# A nanobody against a gammaproteobacterial esterase

The starting design is a nanobody set against an esterase from Gammaproteobacteria. Structures and outcomes here come from computation, not from an assay.

Target: MFPYIEQSHRASSTQKTYIGNSLGGLFGATILFTTPDLFSNYIIGSPSVWFNDNALLALKVNKLKLPIKVCISVGARETPAFGEGQNMVQGAQQLVQKIKALNSDSIELKSVVIEGASHATAFPTTAIQGLDWVLGKAN

Starting nanobody: QVQLVESGGGLVQPGGSLRLSCAASRSLSDFMAVGWYRQAPGKERESVASHLLGGFTFYADSVKGRFTISRDNAKNTVYLQMNSLKPEDTAVYYCTTYGDYPSDQSWGQGTQVTVSS

A model of the two together, with the target as the first chain:
Amino acid sequence: MFPYIEQSHRASSTQKTYIGNSLGGLFGATILFTTPDLFSNYIIGSPSVWFNDNALLALKVNKLKLPIKVCISVGARETPAFGEGQNMVQGAQQLVQKIKALNSDSIELKSVVIEGASHATAFPTTAIQGLDWVLGKAN
Amino acid sequence: QVQLVESGGGLVQPGGSLRLSCAASRSLSDFMAVGWYRQAPGKERESVASHLLGGFTFYADSVKGRFTISRDNAKNTVYLQMNSLKPEDTAVYYCTTYGDYPSDQSWGQGTQVTVSS
């Protein structure tokens, strides 16, 4: 699925939100680690962490200059036990751990495991809950 | 599905250069990611370079600074420019396109690169 870019104006500021799923989730995480100031908010659904022998997890993380919000979401059924080709839950958890290990005061991180969701069904909830979290709180 | 055909391999002396080509049977714009893997005798297949949508590239540490992946969408061709070749680069090189899972990857049949001291 190709990524989406959303813009909004809140409290006299412009926020740019990245939304991506699967390989688009990987793309979002890559942007986060290499050019993090490109977006204010990152909504990363079911990221393909397995890509290129897990190269995302070894990627150097560039210095953050501005506060950002990151939501990482995955369906609870995105595992081989439910017929998925990869353990996407484990991949998402590894990505969350990498971000936490940065110990950055500039990152506000939310992690969601969507009960009952498969790879095919997780993205609508990812998008709705992610946008509600990054935009709806007005914090 | 896509058919991938590699070419440009061969025998080269250490310090030399080769450019590998991978012709795709479909538009490369259909894929978010393409890449190169290699497999040396007795070793597992390993990622060498990848080209992700948006122009992002990934390289194995062992080839960083020496190898460059690129693509030409008009020719439906992925390239791997290999400079400063070492005997350790000797392997069969495979072109790949990425799906949602490793089982969904499409592979070429490979081209042999031999770096002989």

Residues are numbered sequentially along each chain, not by an antibody scheme. The binder's CDR2 lies against a hydrophobic patch including target Leu26, Phe27 and Thr30. Binder Ala33, Ser50, Phe58 and Tyr98 gather around target Phe51, while CDR3 reaches target Trp50, Glu84 and His119. Each trial is compared with the working design, the best so far.

## The CDR2 and CDR3 loops

Trial 1. Binder Tyr101 hydrogen-bonds to target Glu84 and contacts Gly85, Gln86, Met88 and His119; binder Pro102 rests on target Trp50 and Gln86. What do Y101F and P102S do to affinity?

Prediction: They reduce it, and no reliable pose emerges. Losing proline may loosen the loop, but the substitutions cannot be separated here.

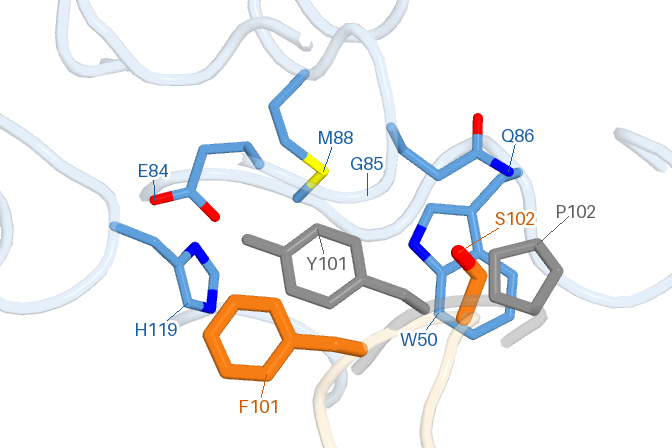
Y101F and P102S overlaid on the earlier pose near target Trp50, Glu84 and His119, with old side chains gray, new ones orange and target residues blue. Each close-up shows one of several predicted models, with close polar atoms joined by dashes; some don't hold up in repeat predictions, and the text doesn't count them.

Trial 2. Binder Gly54 grazes target Phe27. Does G54D favour or disfavour binding?

Prediction: It disfavours binding, leaving the placement uncertain. A charge may suit this nonpolar neighbour poorly, or the turn may need glycine's flexibility.

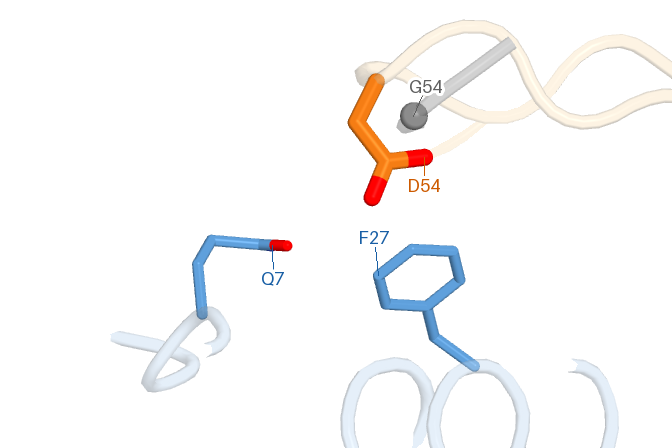
G54D near target Gln7 and Phe27.

Trial 3. Binder Leu52 sits against target Leu26 and Phe27, and binder Pro102 against target Trp50 and Gln86. Does the L52F, P102T variant lose affinity?

Prediction: Yes, and it has no dependable pose. The ring could crowd the patch, or threonine could unsettle CDR3.

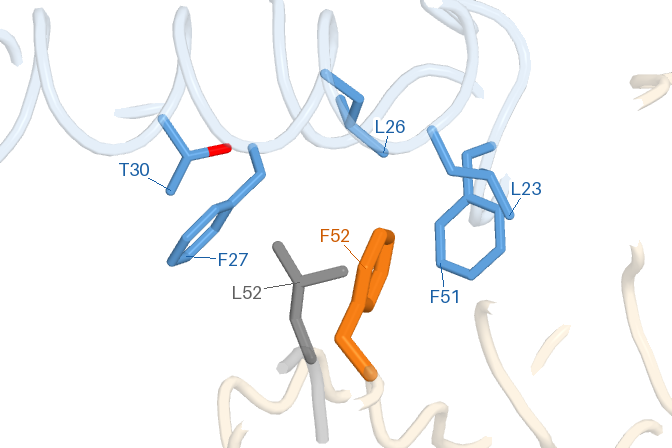
L52F among target Leu23, Leu26 and Phe27.

Trial 4. Binder Leu53 brushes target Pro3 and Phe27, while binder Pro102 still meets target Trp50 and Gln86. What is the net effect of L53S with P102L?

Prediction: A net loss in binding, without a trustworthy pose. Every replacement of Pro102 has fared worse, though always alongside another substitution.

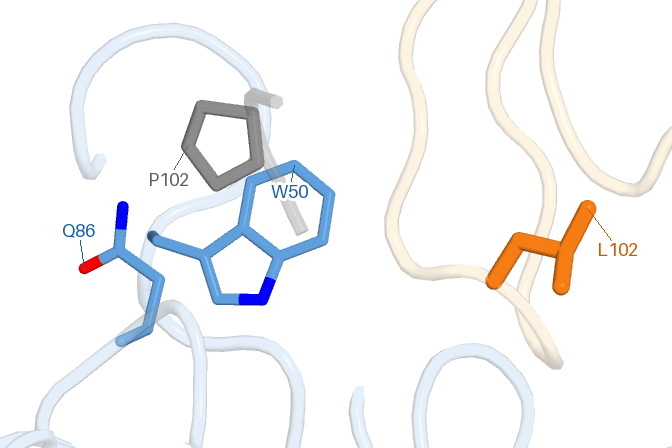
P102L overlaid on the earlier pose beside target Trp50 and Gln86.

Trial 5. Binder Phe56 covers target Phe27, Thr30 and Ile31, and binder Tyr101 lies between target Glu84 and His119. What do F56Q and Y101R do to the interaction?

Prediction: They loosen it, and the pose is unresolved. Arginine could in principle pair with Glu84, but giving up both aromatic rings probably costs too much packing.

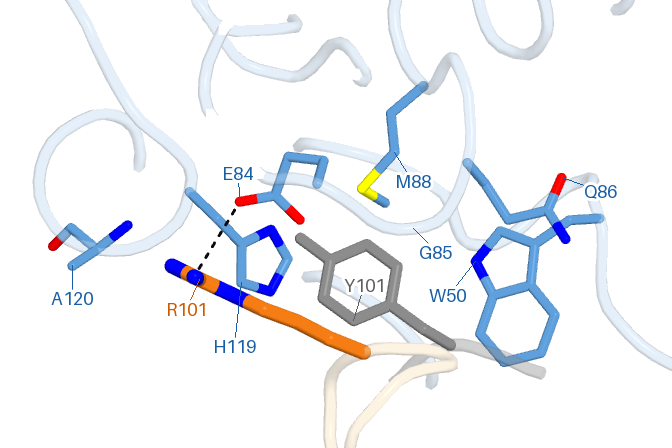
Y101R near target Glu84, Gln86 and His119.

Trial 6. Binder Leu53 lightly touches target Pro3 and Phe27; binder Asp104 has no consistent partner. How do L53S and D104G affect affinity?

Prediction: They reduce it, with no convincing pose. Such sparse contacts do not explain the loss, and the starting sequence remains the working design.

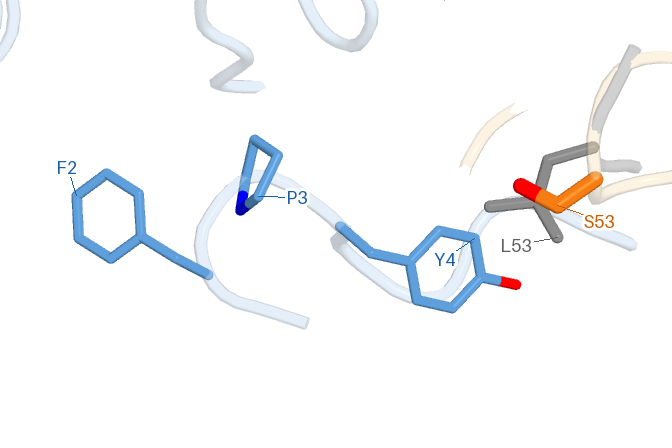
L53S near target Phe2, Pro3 and Tyr4.

## The aromatic side chains

Trial 7. Binder Tyr98 leans on target Phe51, and binder Tyr101 hydrogen-bonds to target Glu84. Do Y98F and Y101F favour or disfavour binding?

Prediction: They favour it, and both enter the working design. Phe98 now reaches target Leu23 and Trp50 as well as Phe51. Phe101 gives up the hydrogen bond but contacts target Glu84, Met88 and His119. Ring packing may matter more than that bond, although this trial cannot divide the credit.

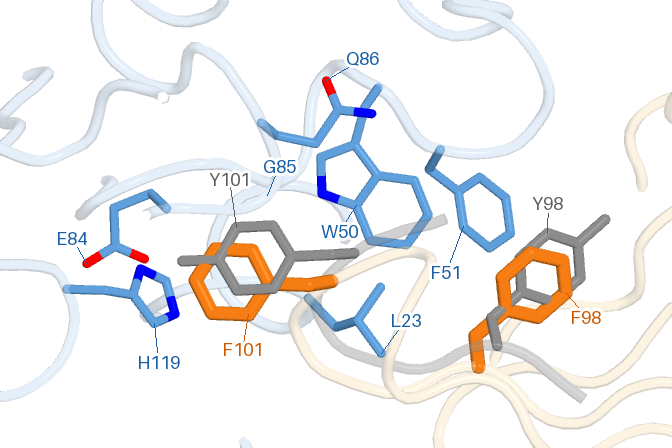
Y98F and Y101F with target Trp50, Phe51, Glu84 and His119.

Trial 8. Binder Phe58 contacts target Phe51, Asn52, Ala55 and Leu59; binder Phe101 contacts target Glu84, Met88 and His119. Does the F58R, F101Y variant lose affinity?

Prediction: Yes, a great deal, and its placement is unreliable. Arginine's charge probably suits the largely nonpolar site poorly, and the restored hydroxyl may contribute.

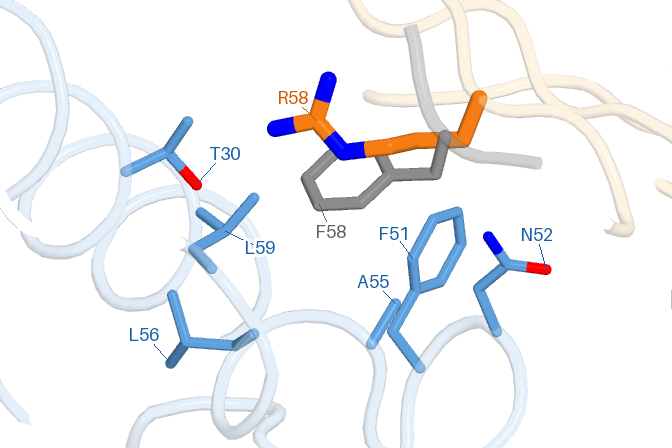
F58R near target Phe51, Ala55 and Leu59.

Trial 9. Binder Asp30 just reaches target Phe2, while binder Phe56 spans target Phe27, Thr30, Ile31 and Thr34. What is the net effect of D30Y with F56V?

Prediction: A net loss in binding, with no settled pose. Valine may be too short to cover the patch; the tyrosine's part is unknown.

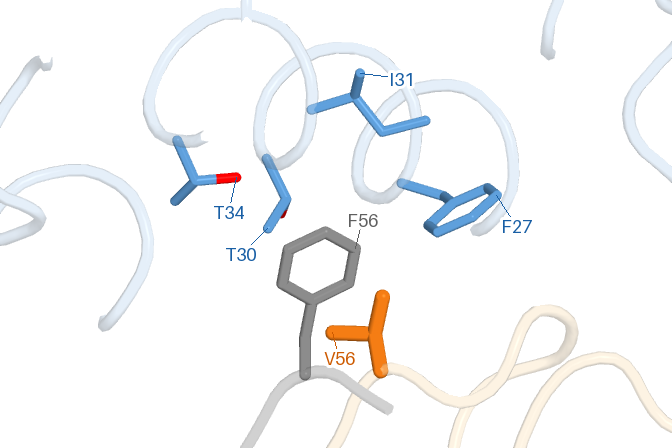
F56V beside target Phe27, Thr30, Ile31 and Thr34.

Trial 10. Binder Phe56 still occupies that patch. What does F56Y alone do to the interaction?

Prediction: It tightens it, and Tyr56 joins the working design. The ring keeps target Phe27, Thr30 and Ile31 and adds a hydrogen bond to Thr35. Elsewhere, binder Ser47 bonds to target Asp53, binder Leu53 settles against target Phe27, and binder Phe58 reaches target Thr30. Tyrosine seems to supply a polar anchor without sacrificing the ring.

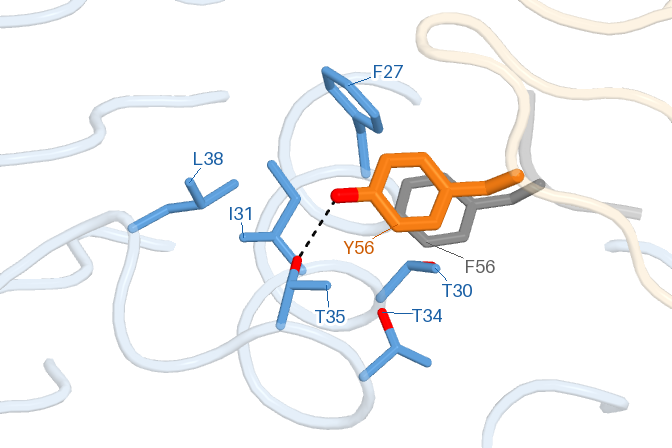
F56Y with target Phe27, Thr30, Ile31 and Thr35.

Trial 11. Binder Phe101 now rests on target Gln86 and His119, and binder Gln105 skims target Trp50. What do F101Y and Q105E do to affinity?

Prediction: They reduce it sharply, and no credible pose appears. Either the hydroxyl or the added negative charge could be responsible.

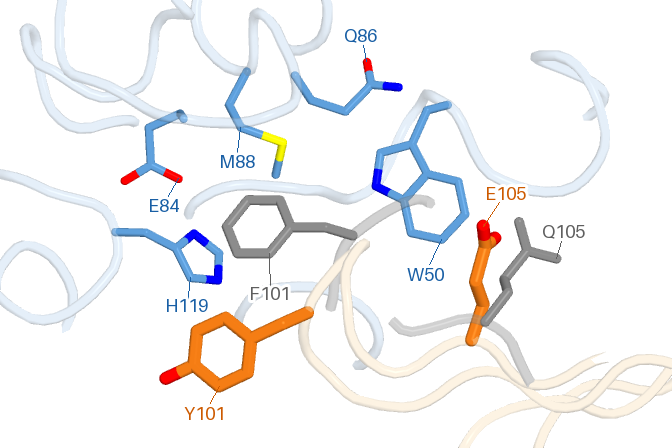
F101Y and Q105E overlaid on the earlier pose near target Trp50, Gln86 and His119.

Trial 12. With binder Phe101 against target Gln86 and His119, does F101Y alone favour or disfavour binding?

Prediction: It disfavours binding. Tyr101 keeps target His119 and trades Gln86 for Glu84, without forming a hydrogen bond. The site appears to prefer a plain ring, perhaps because the hydroxyl gains too little to offset shedding water. The loss is smaller than in trial 11, suggesting that Q105E adds harm there.

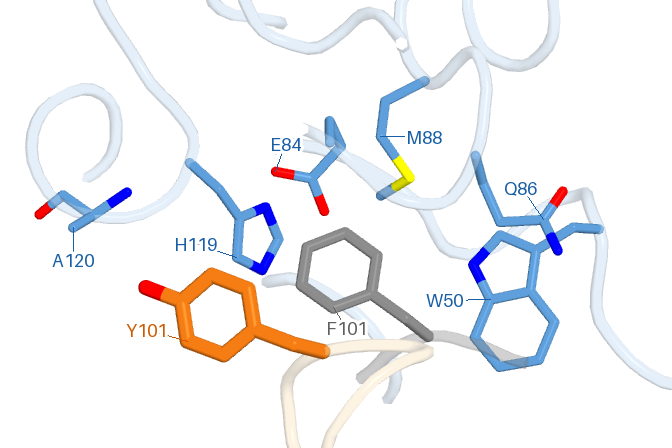
F101Y near target Glu84, Gln86 and His119.

Trial 13. Binder Phe58 contacts target Thr30, Phe51, Ala55 and Leu59. Does the F58L variant lose affinity?

Prediction: Yes, by a wide margin. Leu58 retains only target Phe51 and Leu59. Binder Phe98 also loses target Trp50, although binder Ser50 gains a hydrogen bond to target Asn52. Hydrophobicity alone seems insufficient where a broad ring can bridge the site.

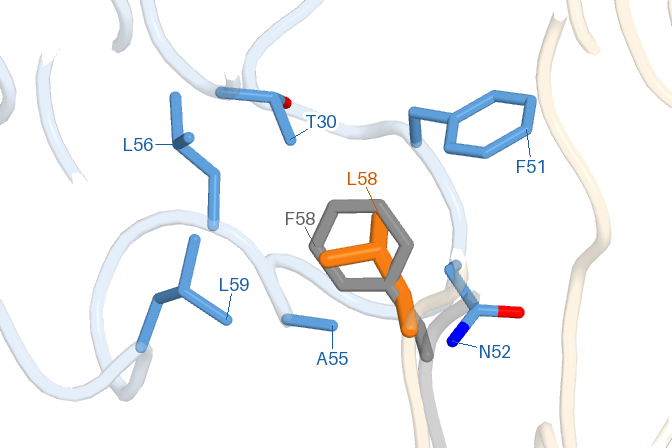
F58L among target Thr30, Phe51, Ala55 and Leu59.

## Around target Phe27 and Phe51

Trial 14. Binder Leu52 touches target Phe27, Thr30 and Phe51; binder Phe98 lies on target Trp50 and Phe51. What is the net effect of L52G with F98Y?

Prediction: A net gain in binding, and both are carried forward. The pose shifts. Gly52 only grazes target Leu23, while Tyr98 keeps both aromatic partners and hydrogen-bonds to target Asn52. Binder Tyr56 reaches target Leu23, and binder Tyr37 and Ser50 bond to target Asp53 and Asn52, respectively. Lost are the binder Ser47 bond to target Asp53 and the packing of binder Met32 on target Phe27 and binder Ser50 on target Phe51. Removing leucine may make room for this arrangement, but neither substitution is tested alone.

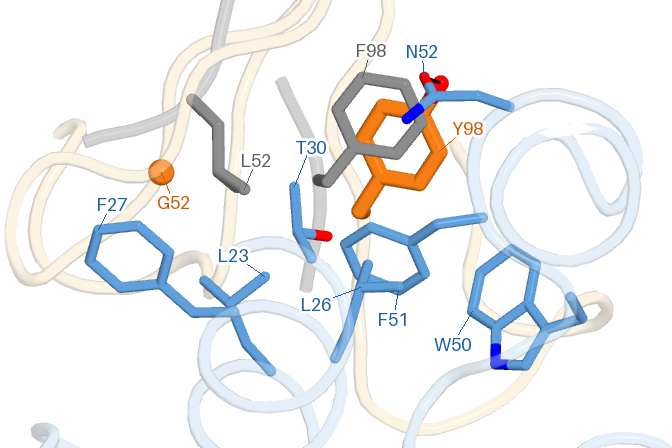
L52G and F98Y with target Leu23, Trp50, Phe51 and Asn52.

Trial 15. Binder Tyr56 now sits against target Leu23, Leu26 and Phe27 and hydrogen-bonds to target Asn52. What does Y56F do to the interaction?

Prediction: It loosens it greatly. Phe56 contacts only target Phe27 and Ile31. Binder Tyr37 loses its bond to target Asp53, while binder Ser50 regains target Phe51. The hydroxyl probably helps hold the ring in place, consistent with trial 10.

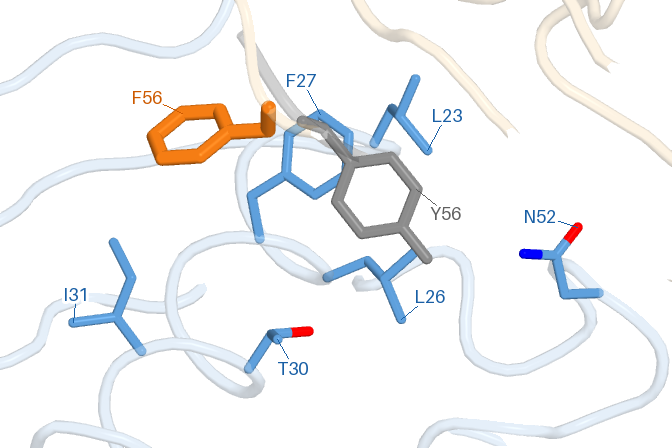
Y56F near target Leu23, Phe27, Ile31 and Asn52.

Trial 16. Binder Tyr56 has those same partners, and binder Gly99 brushes target Trp50 and Phe51. How do Y56H and G99S affect affinity?

Prediction: They reduce it heavily, leaving the pose in doubt. Histidine may lack tyrosine's reach, or serine may crowd the target's rings.

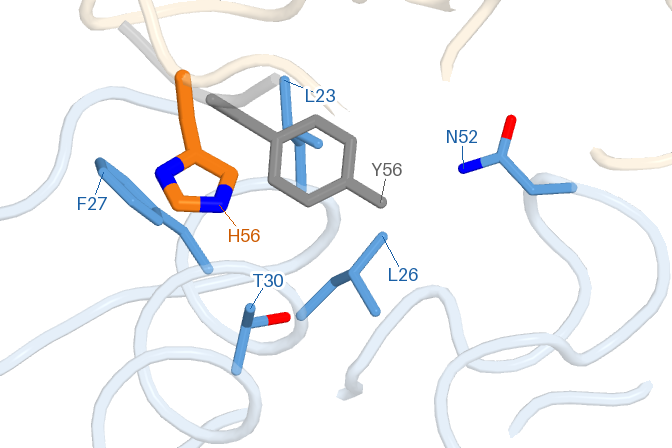
Y56H overlaid on the earlier pose near target Leu23, Phe27 and Asn52.

Trial 17. Binder Tyr56 and Tyr98 both hydrogen-bond to target Asn52, their rings lying against target Phe27 and Phe51, respectively. Do Y56L and Y98D favour or disfavour binding?

Prediction: They strongly disfavour it, and no reliable pose remains. Removing both rings and hydroxyls while placing a charge beside target Trp50 and Phe51 probably undermines the centre of the interface.

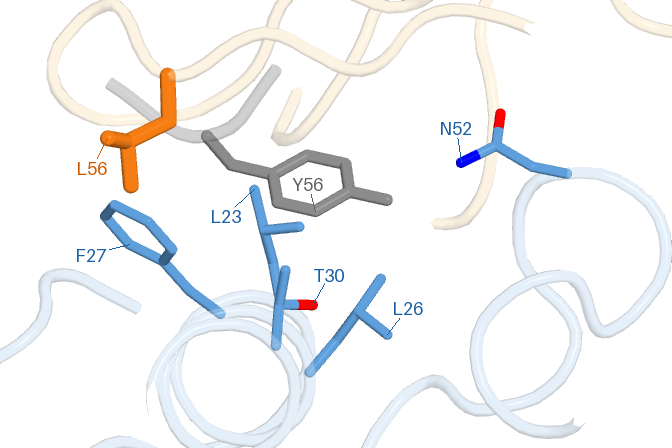
Y56L overlaid on the earlier pose near target Leu26, Phe27 and Asn52.

## What this target wants

The best design comes from trial 14. It carries L52G, F56Y and Y101F, with position 98 back at tyrosine. It is predicted to bind far better than the start, with moderate confidence in the modelled interface.

Final nanobody: QVQLVESGGGLVQPGGSLRLSCAASRSLSDFMAVGWYRQAPGKERESVASHGLGGYTFYADSVKGRFTISRDNAKNTVYLQMNSLKPEDTAVYYCTTYGDFPSDQSWGQGTQVTVSS

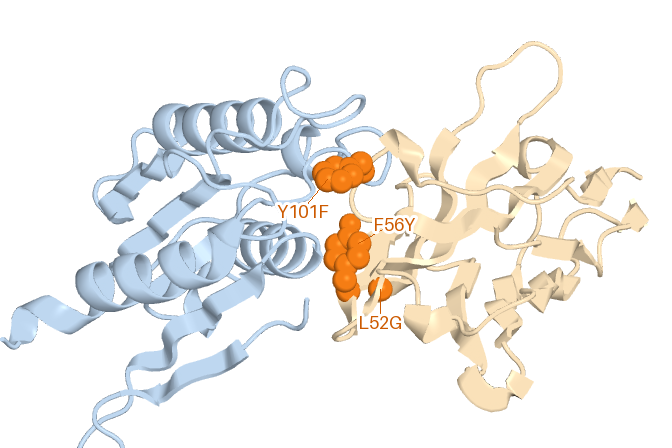
The final complex, with the target pale blue, the binder pale orange and side chains that differ from the start as orange spheres.

The predictions favour aromatic rings on the target's hydrophobic surfaces, with hydroxyls where they find a partner. The clearest preferences are binder Tyr56 against target Leu23, Leu26 and Phe27, binder Phe58 beside target Ala55, and binder Phe101 against target Gln86, Met88 and His119. Binder position 98 suits a ring on target Trp50 and Phe51, with tyrosine favoured in combination with Gly52. Target Asn52 is the polar hub, bonding to binder Ser47, Ser50, Tyr56 and Tyr98, while target Asp53 engages binder Tyr37.

The predictions argue against phenylalanine at binder position 56, leucine at 58, tyrosine at 101 and aspartate at 54. On weaker evidence from paired substitutions, they also favour keeping Pro102 and avoiding small or charged replacements for the interface rings.